The starting design was a 92-residue minibinder of three helices, set against a CHAD domain-containing protein from Chromatiales. Its first helix lay along a largely helical face of the target and made most of the contacts, with the other two helices touching at the edges.

Target sequence: MEPLTSSTLESLFNHGSRWLANLRRAKSARKRESVKALRQVILAARETAVYIRKLNDSDERDHDIERHLSLLWTEPGFCLEDLELKKLAKRCQIKGKHWADPGHYERSNIWQGKCWWN

Starting binder: NSSSSSSSFLRSNAELLEDILIIILAIYEIKRAMGIPPSPEQADNLLEAADYADELYSRLRRSSGGELSEEIVELYEEVKEAAREIRRELAQ

In silico complex, binder last:
């Protein structure tokens, strides 16, 4: 079975960078907040992908990195809330909470690996 | 017993799928909130990303026996709705 490749993820992140460039050229009253929110989502996702590769290679959790990921996902949650995109903001904030307490996250089937702590 | 690559594959791809879905929704929702319709090129790029997410979702659903989290399923349905809306706008 073929796993999702890192080149496919890089293609998606490159699309995100082009979208950021387009947003920066837009004439909109909420341009600054919109650029910030999208940049933060892309950063959070990219750093998560890096950690997931590291975790899969070592199978050792790194609490310092997970705390960092928690902060990275919480920030776009606040930015998206300010843009009144409440549902999407809540999803980012939930990801931040899950990274802060991965024990709860493991019960959700997304995080469960080959070992469980139930 | 030391090699459980199926579980590691499912975990890593589920995390990647969720993040892909969030990026797609962020782009779509932010552009909509700004009142700026996407150009045809931008719409095609977003639809391509949505098609990729759909393929990954289908693989993971088969591999998991349909046991993807409620969060991922809801995100996926929202991306599908966004893609349908983009296609309707392009048809106008």
């Amino acid at each position: 079975m073929e796993p999702l490749t890192s080149s496919t993820l890089e293609s998606l992140f490159n699309h995100g960078s082009r979208w950021l460039a387009n947003l920066r050229r837009a004439k909109s009253a909420r341009k600054r907040e919109s650029v910030k929110a999208l940049r933060q989502v892309i950063l959070a996702a990219r750093e998560t992908a890096v950690y997931i590769r590291k975790l899969n290679d070592s199978d050792e959790r790194d609490h310092d990195i997970e705390r960092h990921l928690s902060l990275l996902w919480t920030e776009p949650g606040f930015c998206l809330e300010d843009l009144e995109l409440k549902k999407l903001a809540k999803r980012c904030q939930i990801k931040g909470k899950h990274w802060a307490d991965p024990g709860h996250y493991e019960r959700s089937n997304i995080w469960q690996g080959k070992c469980w702590w139930n | 017993n030391s090699s459980s690559s199926s579980s590691s594959f499912l975990r890593s791809n589920a995390e990647l799928l969720e993040d892909i879905l969030i990026i797609i929704l962020a782009i779509y929702e932010i552009k909509r909130a700004m009142g700026i319709p996407p150009s045809p090129e931008q719409a095609d790029n977003l639809l391509e990303a949505a098609d990729y997410a759909d393929e990954l979702y289908s693989r993971l659903r088969r591999s998991s026996g349909g046991e993807l989290s409620e969060e991922i399923v809801e995100l996926y349905e929202e991306v599908k709705e966004a893609a349908r809306e983009i296609r309707r706008e392009l048809a106008q």

All structures and binding effects here were computed and would need experiments to confirm them. Each step applied one or two swaps to the reference, meaning the best design up to that point.

The first step changed isoleucine 22 to threonine and isoleucine 27 to leucine, both in helix 1. Ile22 had rested on target Trp73 and Lys95, and Ile27 on target Trp19 and Leu38. Through these swaps, predicted affinity fell sharply, and the starting design remained the reference. The binder shifted, bringing Thr22 to target Arg39 and Leu43, and Leu27 to target Phe13, Ser17 and Ile42. Losing both tryptophan contacts probably hurt, though neither swap could be blamed alone.

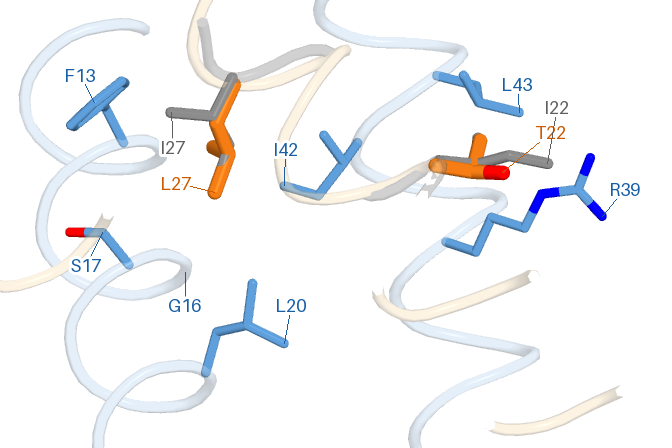
Isoleucine 22 to threonine and isoleucine 27 to leucine near target Phe13, Arg39 and Ile42, with the old binder laid onto the new pose, old side chains gray, new ones orange and target residues blue. The close-ups each come from a single predicted structure, whose polar contacts are dashed; the discussion ignores those that don't recur across predictions.

Next came methionine 34 to leucine and glutamate 67 to leucine. Met34, late in helix 1, had touched target Leu23, Lys31 and Ser34, while Glu67, in a loop, had no lasting contact. This variant was predicted to engage the target less strongly than the reference and was dropped. Leu34 met target Arg30 and Ser34, and Leu67 grazed target Ile110. Methionine's longer, flexible chain may have fitted better, although the loop swap could also have contributed.

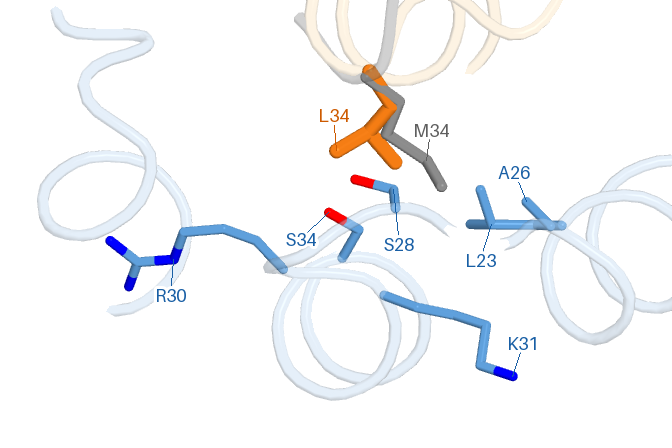
Methionine 34 to leucine, with target Leu23, Arg30, Lys31 and Ser34.

The following step took isoleucine 23 to leucine, in the middle of helix 1, where it had lain against target Leu12, Phe13 and Ala45. The swap left predicted binding about the same, so Ile23 stayed. Leucine kept the first two partners and traded the third for target Ile42, while binder Ile27 lost target Leu38. This greasy patch apparently accepted either isomer.

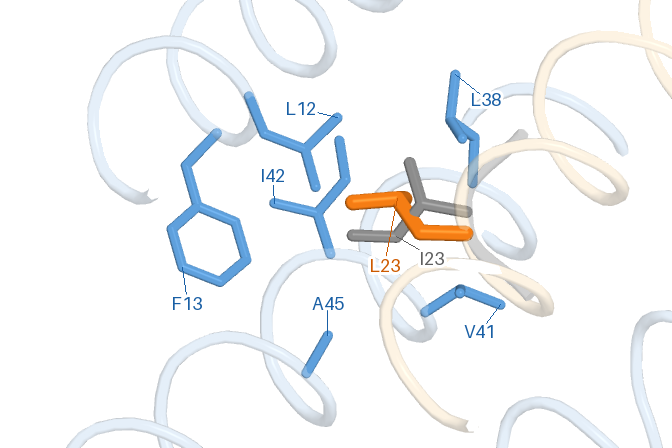
Isoleucine 23 to leucine among target Leu12, Phe13, Ile42 and Ala45.

Aspartate 19 to leucine was then paired with isoleucine 30 to valine, both in helix 1. Asp19 had sat against target Ala45 and Trp73 and formed a salt bridge with target Lys95. Ile30 had touched target Leu23, Ser34, Leu38 and Leu80. When the binder carried both swaps, its predicted affinity rose, and this became the reference. In a shifted pose, Leu19 nestled among target Ala45, Thr48, Ala49 and Trp73, and Val30 met target Trp19 and Ser34. Burying a charge means stripping away its water, so leucine plausibly suited that mostly nonpolar pocket better, but this step could not divide the credit.

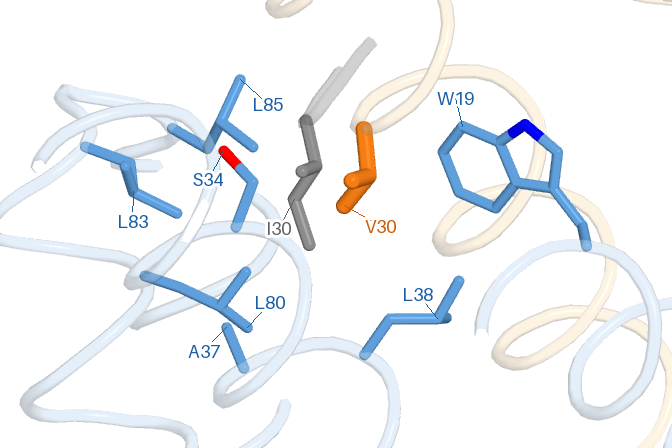
Isoleucine 30 to valine, with target Trp19, Ser34, Leu38 and Leu80.

Another step turned leucine 16 to glutamate, at a helix 1 site that had contacted target Met1, Thr5, Ala49 and Ile52. Following the swap, the modelled complex was less stable, and Leu16 was kept. Glutamate touched only target Leu9, and binder Arg59 lost its salt bridge to target Glu2. A carboxylate was probably a poor substitute on this water-avoiding surface.

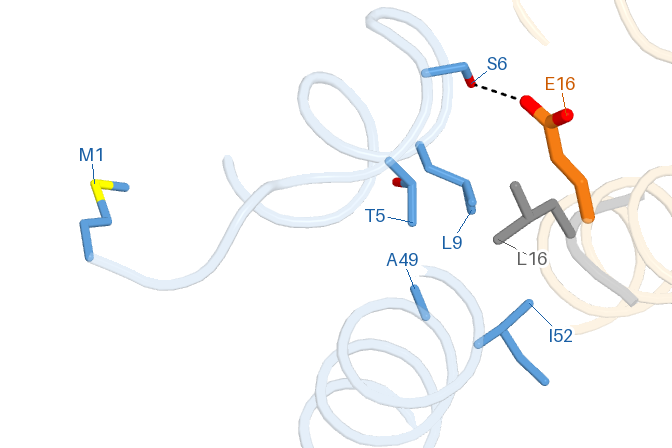
Leucine 16 to glutamate near target Met1, Leu9, Ala49 and Ile52.

Serine 12 to glutamate came with glycine 65 to glutamate. Ser12, early in helix 1, had hydrogen-bonded to target Asn56, and Gly65 lay in a loop without a steady partner. With both in place, the binder underperformed the reference in the prediction, and neither was retained. Glu12 leaned on target Asn56 without the hydrogen bond, while Glu65 found no partner. A larger, charged group at position 12 or the loss of a flexible loop glycine could have been responsible.

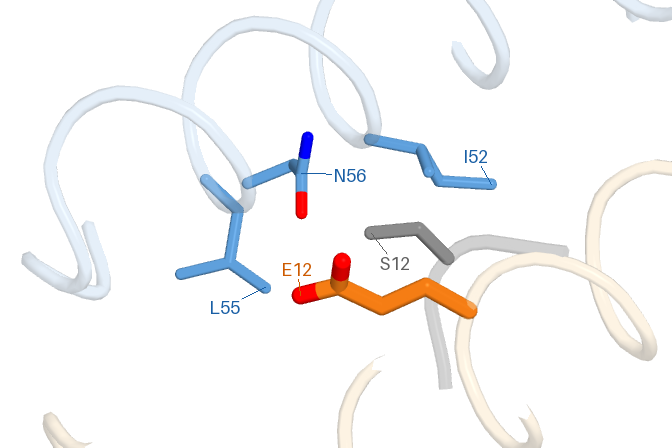
Serine 12 to glutamate beside target Ile52, Leu55 and Asn56.

The next swaps were phenylalanine 9 to isoleucine in helix 1 and leucine 56 to tyrosine in helix 2. The old residues had only brushed target Met1 and Thr5, respectively. Through this pair, computed affinity held roughly steady, and the reference stood. Ile9 remained marginal, while Tyr56 lay on target Met1 and Leu4 and hydrogen-bonded to the backbone of target Glu2. However, binder Tyr52 lost its hydrogen bonds to target Thr5, so gains and losses may have cancelled.

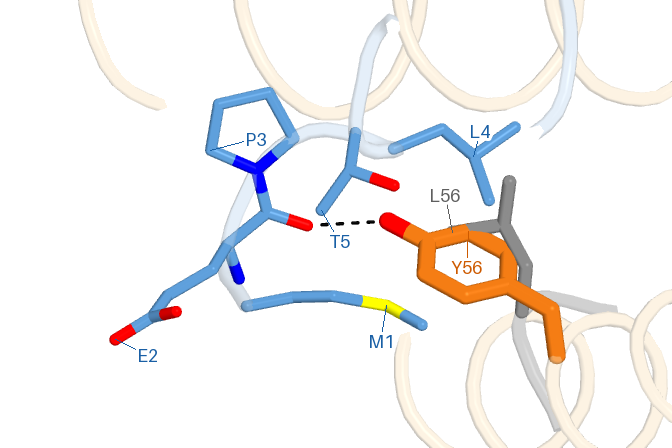
Leucine 56 to tyrosine beside target Met1, Glu2, Leu4 and Thr5.

A single swap then took leucine 19 to alanine, in the pocket of target Ala45, Thr48, Ala49 and Trp73. The alanine variant was predicted to engage the target far less strongly than the reference and was discarded. Ala19 reached only target Ala45, and binder Leu16 lost target Met1, Thr5 and Ile52. Being nonpolar was apparently not enough, since a methyl group could not fill the space.

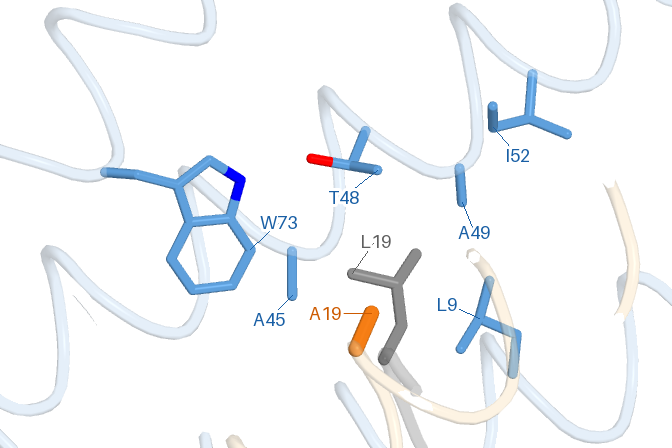
Leucine 19 to alanine amid target Ala45, Thr48, Ala49 and Trp73.

Leucine 10 to serine was combined with leucine 19 to aspartate. Leu10, in helix 1, had no stable target contact, whereas Leu19 occupied the pocket by target Trp73. The pair greatly worsened predicted binding and was set aside. No reliable pose emerged, so there were no new contacts to read. Returning a charge to the pocket was a likely cause, but the starting design had bound in the model with Asp19, so Ser10 or the presence of Val30 may also have mattered.

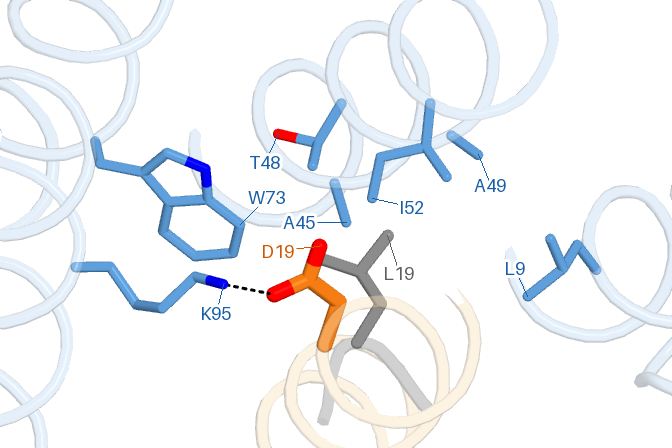
Leucine 19 to aspartate, with target Ala45, Thr48, Trp73 and Lys95.

Then came isoleucine 23 to phenylalanine and serine 69 to glutamine. Ile23 had been enclosed by target Leu12, Phe13, Val41, Ile42 and Ala45, while the loop residue Ser69 had no regular partner. When the binder carried these swaps, its predicted affinity dropped steeply, leaving the reference unchanged. The model could not place the binder with confidence. A site that accepted leucine may have lacked room for a ring, though the loop swap was not tested separately.

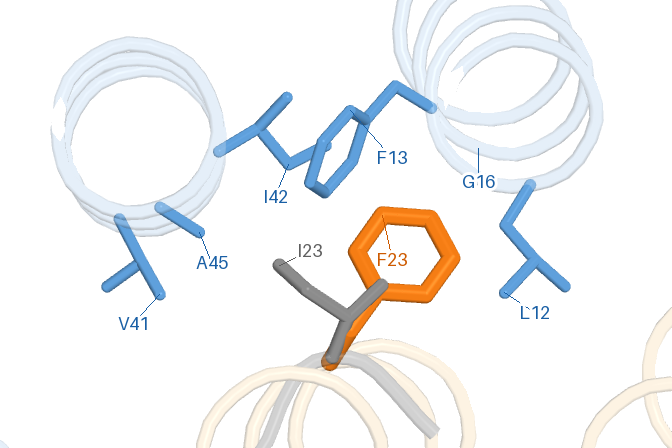
Isoleucine 23 to phenylalanine among target Leu12, Phe13, Val41, Ile42 and Ala45.

In helix 2, a step changed glutamine 42 to leucine, where the old side chain had just grazed target Trp19. Following this swap, the complex was predicted to be more stable, and it became the reference. Leu42 settled against target His15 and Trp19, and binder Asn45 gained a hydrogen bond to target Ser11. Leucine likely covered the aromatic rings better than a polar amide had.

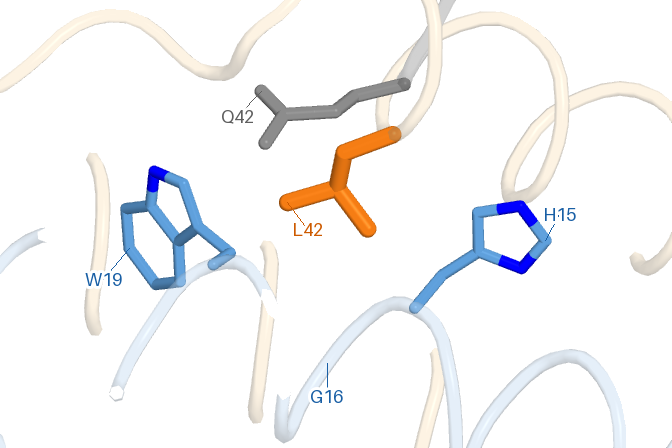
Glutamine 42 to leucine beside target His15, Gly16 and Trp19.

Isoleucine 20 to valine was tried with proline 38 to leucine. Ile20, in helix 1, had contacted target Thr8 and Leu9, and Pro38, in the loop after that helix, had lightly touched target Trp19. With these in place, the binder outperformed the reference in the prediction, and both were carried forward. Val20 kept the same partners, Leu38 lay against target Trp19, and binder Glu29 gained a salt bridge to target Arg91. Further cover for the tryptophan was a plausible explanation, but neither swap was isolated.

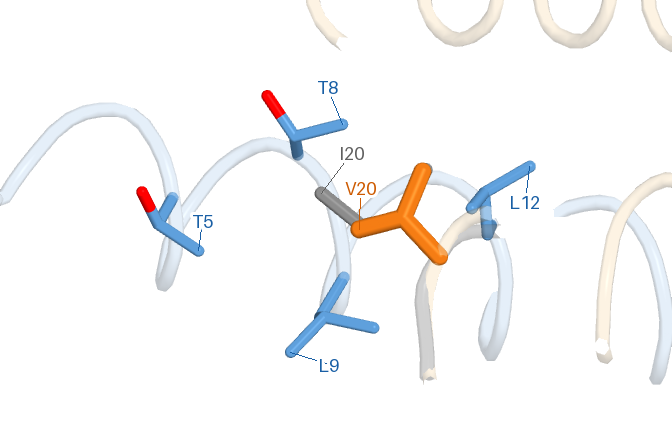
Isoleucine 20 to valine near target Thr5, Thr8, Leu9 and Leu12.

The next step changed serine 12 to alanine, at a site that now only skimmed target Ile52 and Asn56. Through this swap, predicted affinity stayed about level, and serine remained. Ala12 touched target Leu4 and Asn56, while binder Tyr52 lost a hydrogen bond to target Thr5. The serine hydroxyl seemed to contribute little in this pose.

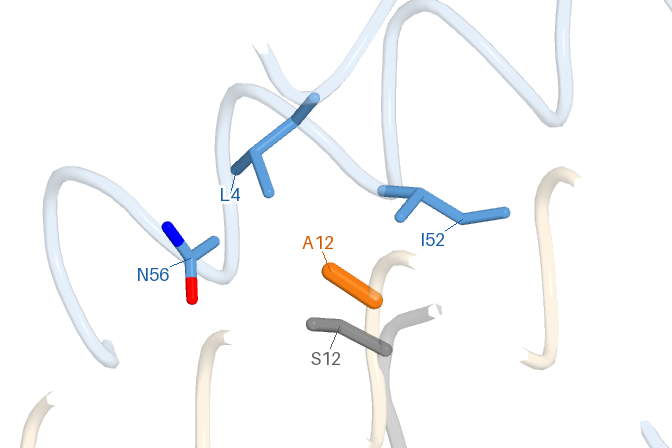
Serine 12 to alanine beside target Leu4, Ile52 and Asn56.

Serine 8 to arginine, early in helix 1, accompanied glutamate 67 to arginine in the loop. Neither old residue had held a steady target contact in the reference. The variant was predicted to engage the target about as strongly as before and was not adopted. Arg8 hydrogen-bonded to the backbone of target Asn56 and touched target Asp59, while Arg67 stayed free. Polar contacts at an edge compete with water, which may explain the lack of gain.

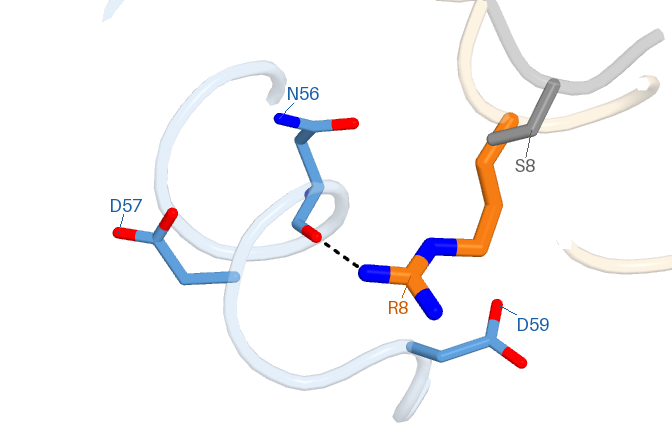
Serine 8 to arginine near target Asn56, Asp57 and Asp59.

Another swap took leucine 19 to glutamine, again among target Ala45, Thr48, Ala49 and Trp73. It made predicted binding much worse, so leucine stayed. Gln19 retained only target Thr48, and binder Ile27 lost target Trp19. Glutamine is uncharged and near leucine in size, so its polarity was the likely problem. Together with alanine, it suggested that this pocket needed both bulk and nonpolar character.

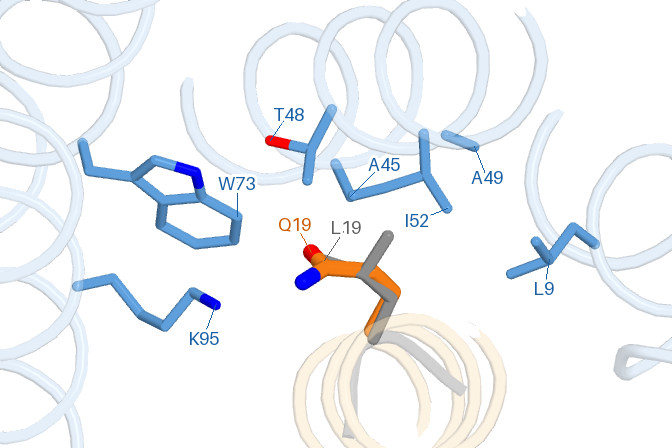
Leucine 19 to glutamine amid target Ala45, Thr48, Ala49 and Trp73.

Leucine 25 to arginine was joined with isoleucine 27 to valine, both in helix 1. Leu25 had brushed target Arg91, and Ile27 had rested on target Trp19 and Leu38. When the binder carried this pair, its computed affinity fell a long way, and both were rejected. The pose moved, Arg25 grazed target Leu88, and Val27 kept the old partners, but binder Glu29 lost its salt bridge to target Arg91. Repulsion between the arginines or looser packing by valine might have been responsible.

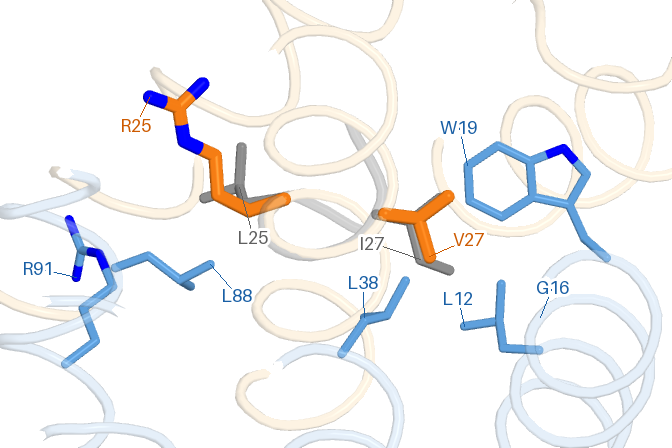
Leucine 25 to arginine and isoleucine 27 to valine, with target Trp19, Leu38, Leu88 and Arg91.

A step then changed isoleucine 27 to phenylalanine, at the same site on target Trp19 and Leu38. Following the swap, the modelled complex was about equally stable, and Ile27 was retained. Phe27 kept both partners and added target Gly16, Leu20 and Ile42. There seemed to be room for a ring, but the contacts did not explain why it brought no benefit.

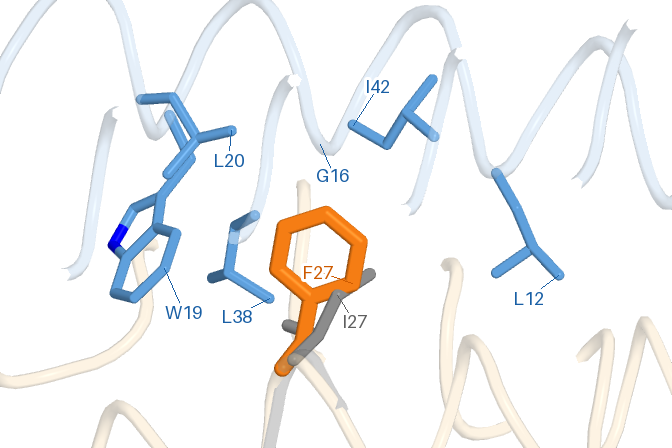
Isoleucine 27 to phenylalanine among target Gly16, Trp19, Leu20, Leu38 and Ile42.

Isoleucine 24 to phenylalanine in helix 1 came with asparagine 45 to serine in helix 2. Ile24 had touched target Leu12, while Asn45 had hydrogen-bonded to target Ser11 and lain against target His15. With both in place, the binder underperformed the reference in the prediction, and they were dropped. Ser45 hydrogen-bonded to target Ser11 and His15 and touched target Leu12, but Phe24 had no lasting contact. The pose shifted and binder Leu16, Ile23 and Ala26 each lost a partner, which probably outweighed the added hydrogen bond.

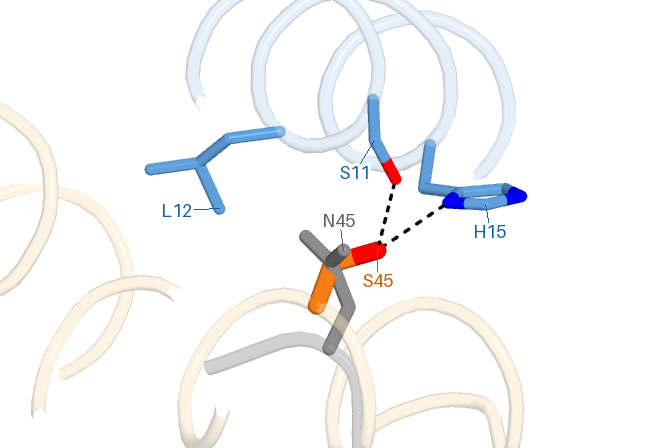
Asparagine 45 to serine beside target Ser11, Leu12 and His15.

The best design overall was therefore the reference carrying aspartate 19 to leucine, isoleucine 20 to valine, isoleucine 30 to valine, proline 38 to leucine and glutamine 42 to leucine. It was predicted to bind far better than the start, with a confidently modelled interface.

Final binder: NSSSSSSSFLRSNAELLELVLIIILAIYEVKRAMGIPLSPELADNLLEAADYADELYSRLRRSSGGELSEEIVELYEEVKEAAREIRRELAQ

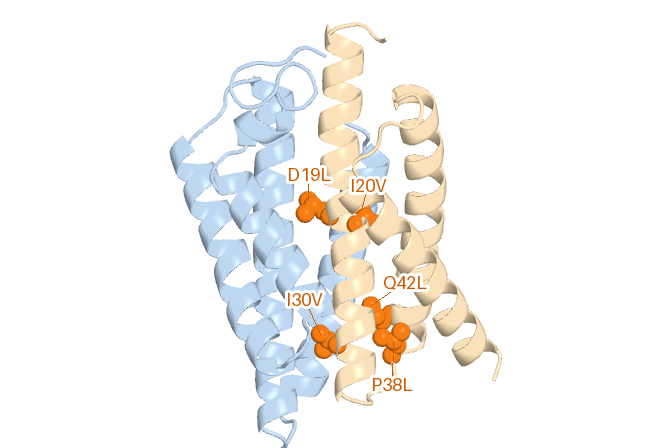
The whole final complex, with the target pale blue, the binder pale orange and the side chains that differ from the start as orange spheres.

For this target, the predictions favored a nonpolar stripe along binder helix 1. Its clearest requirements were leucine at 19, filling the pocket of target Ala45, Thr48, Ala49 and Trp73, and leucine at 16, against target Ala49 and Ile52. Position 23 accepted isoleucine or leucine, and position 27 isoleucine or phenylalanine. Nonpolar cover for target Trp19 was also favored, from leucine at 42 and possibly at 38. Around this core, binder Glu18 paired with target Lys95, and binder Glu29 and Glu78 with target Arg91, although these salt bridges were not tested directly.

The predictions argued against a small or polar residue at binder position 19 and a negative charge at 16. Less certainly, because the swaps came in pairs, they disfavored rings at 23 and 24, threonine at 22, leucine or valine at 27, and arginine at 25. Extra contacts at the edges, from binder positions 8, 12 and 56, brought no predicted gain.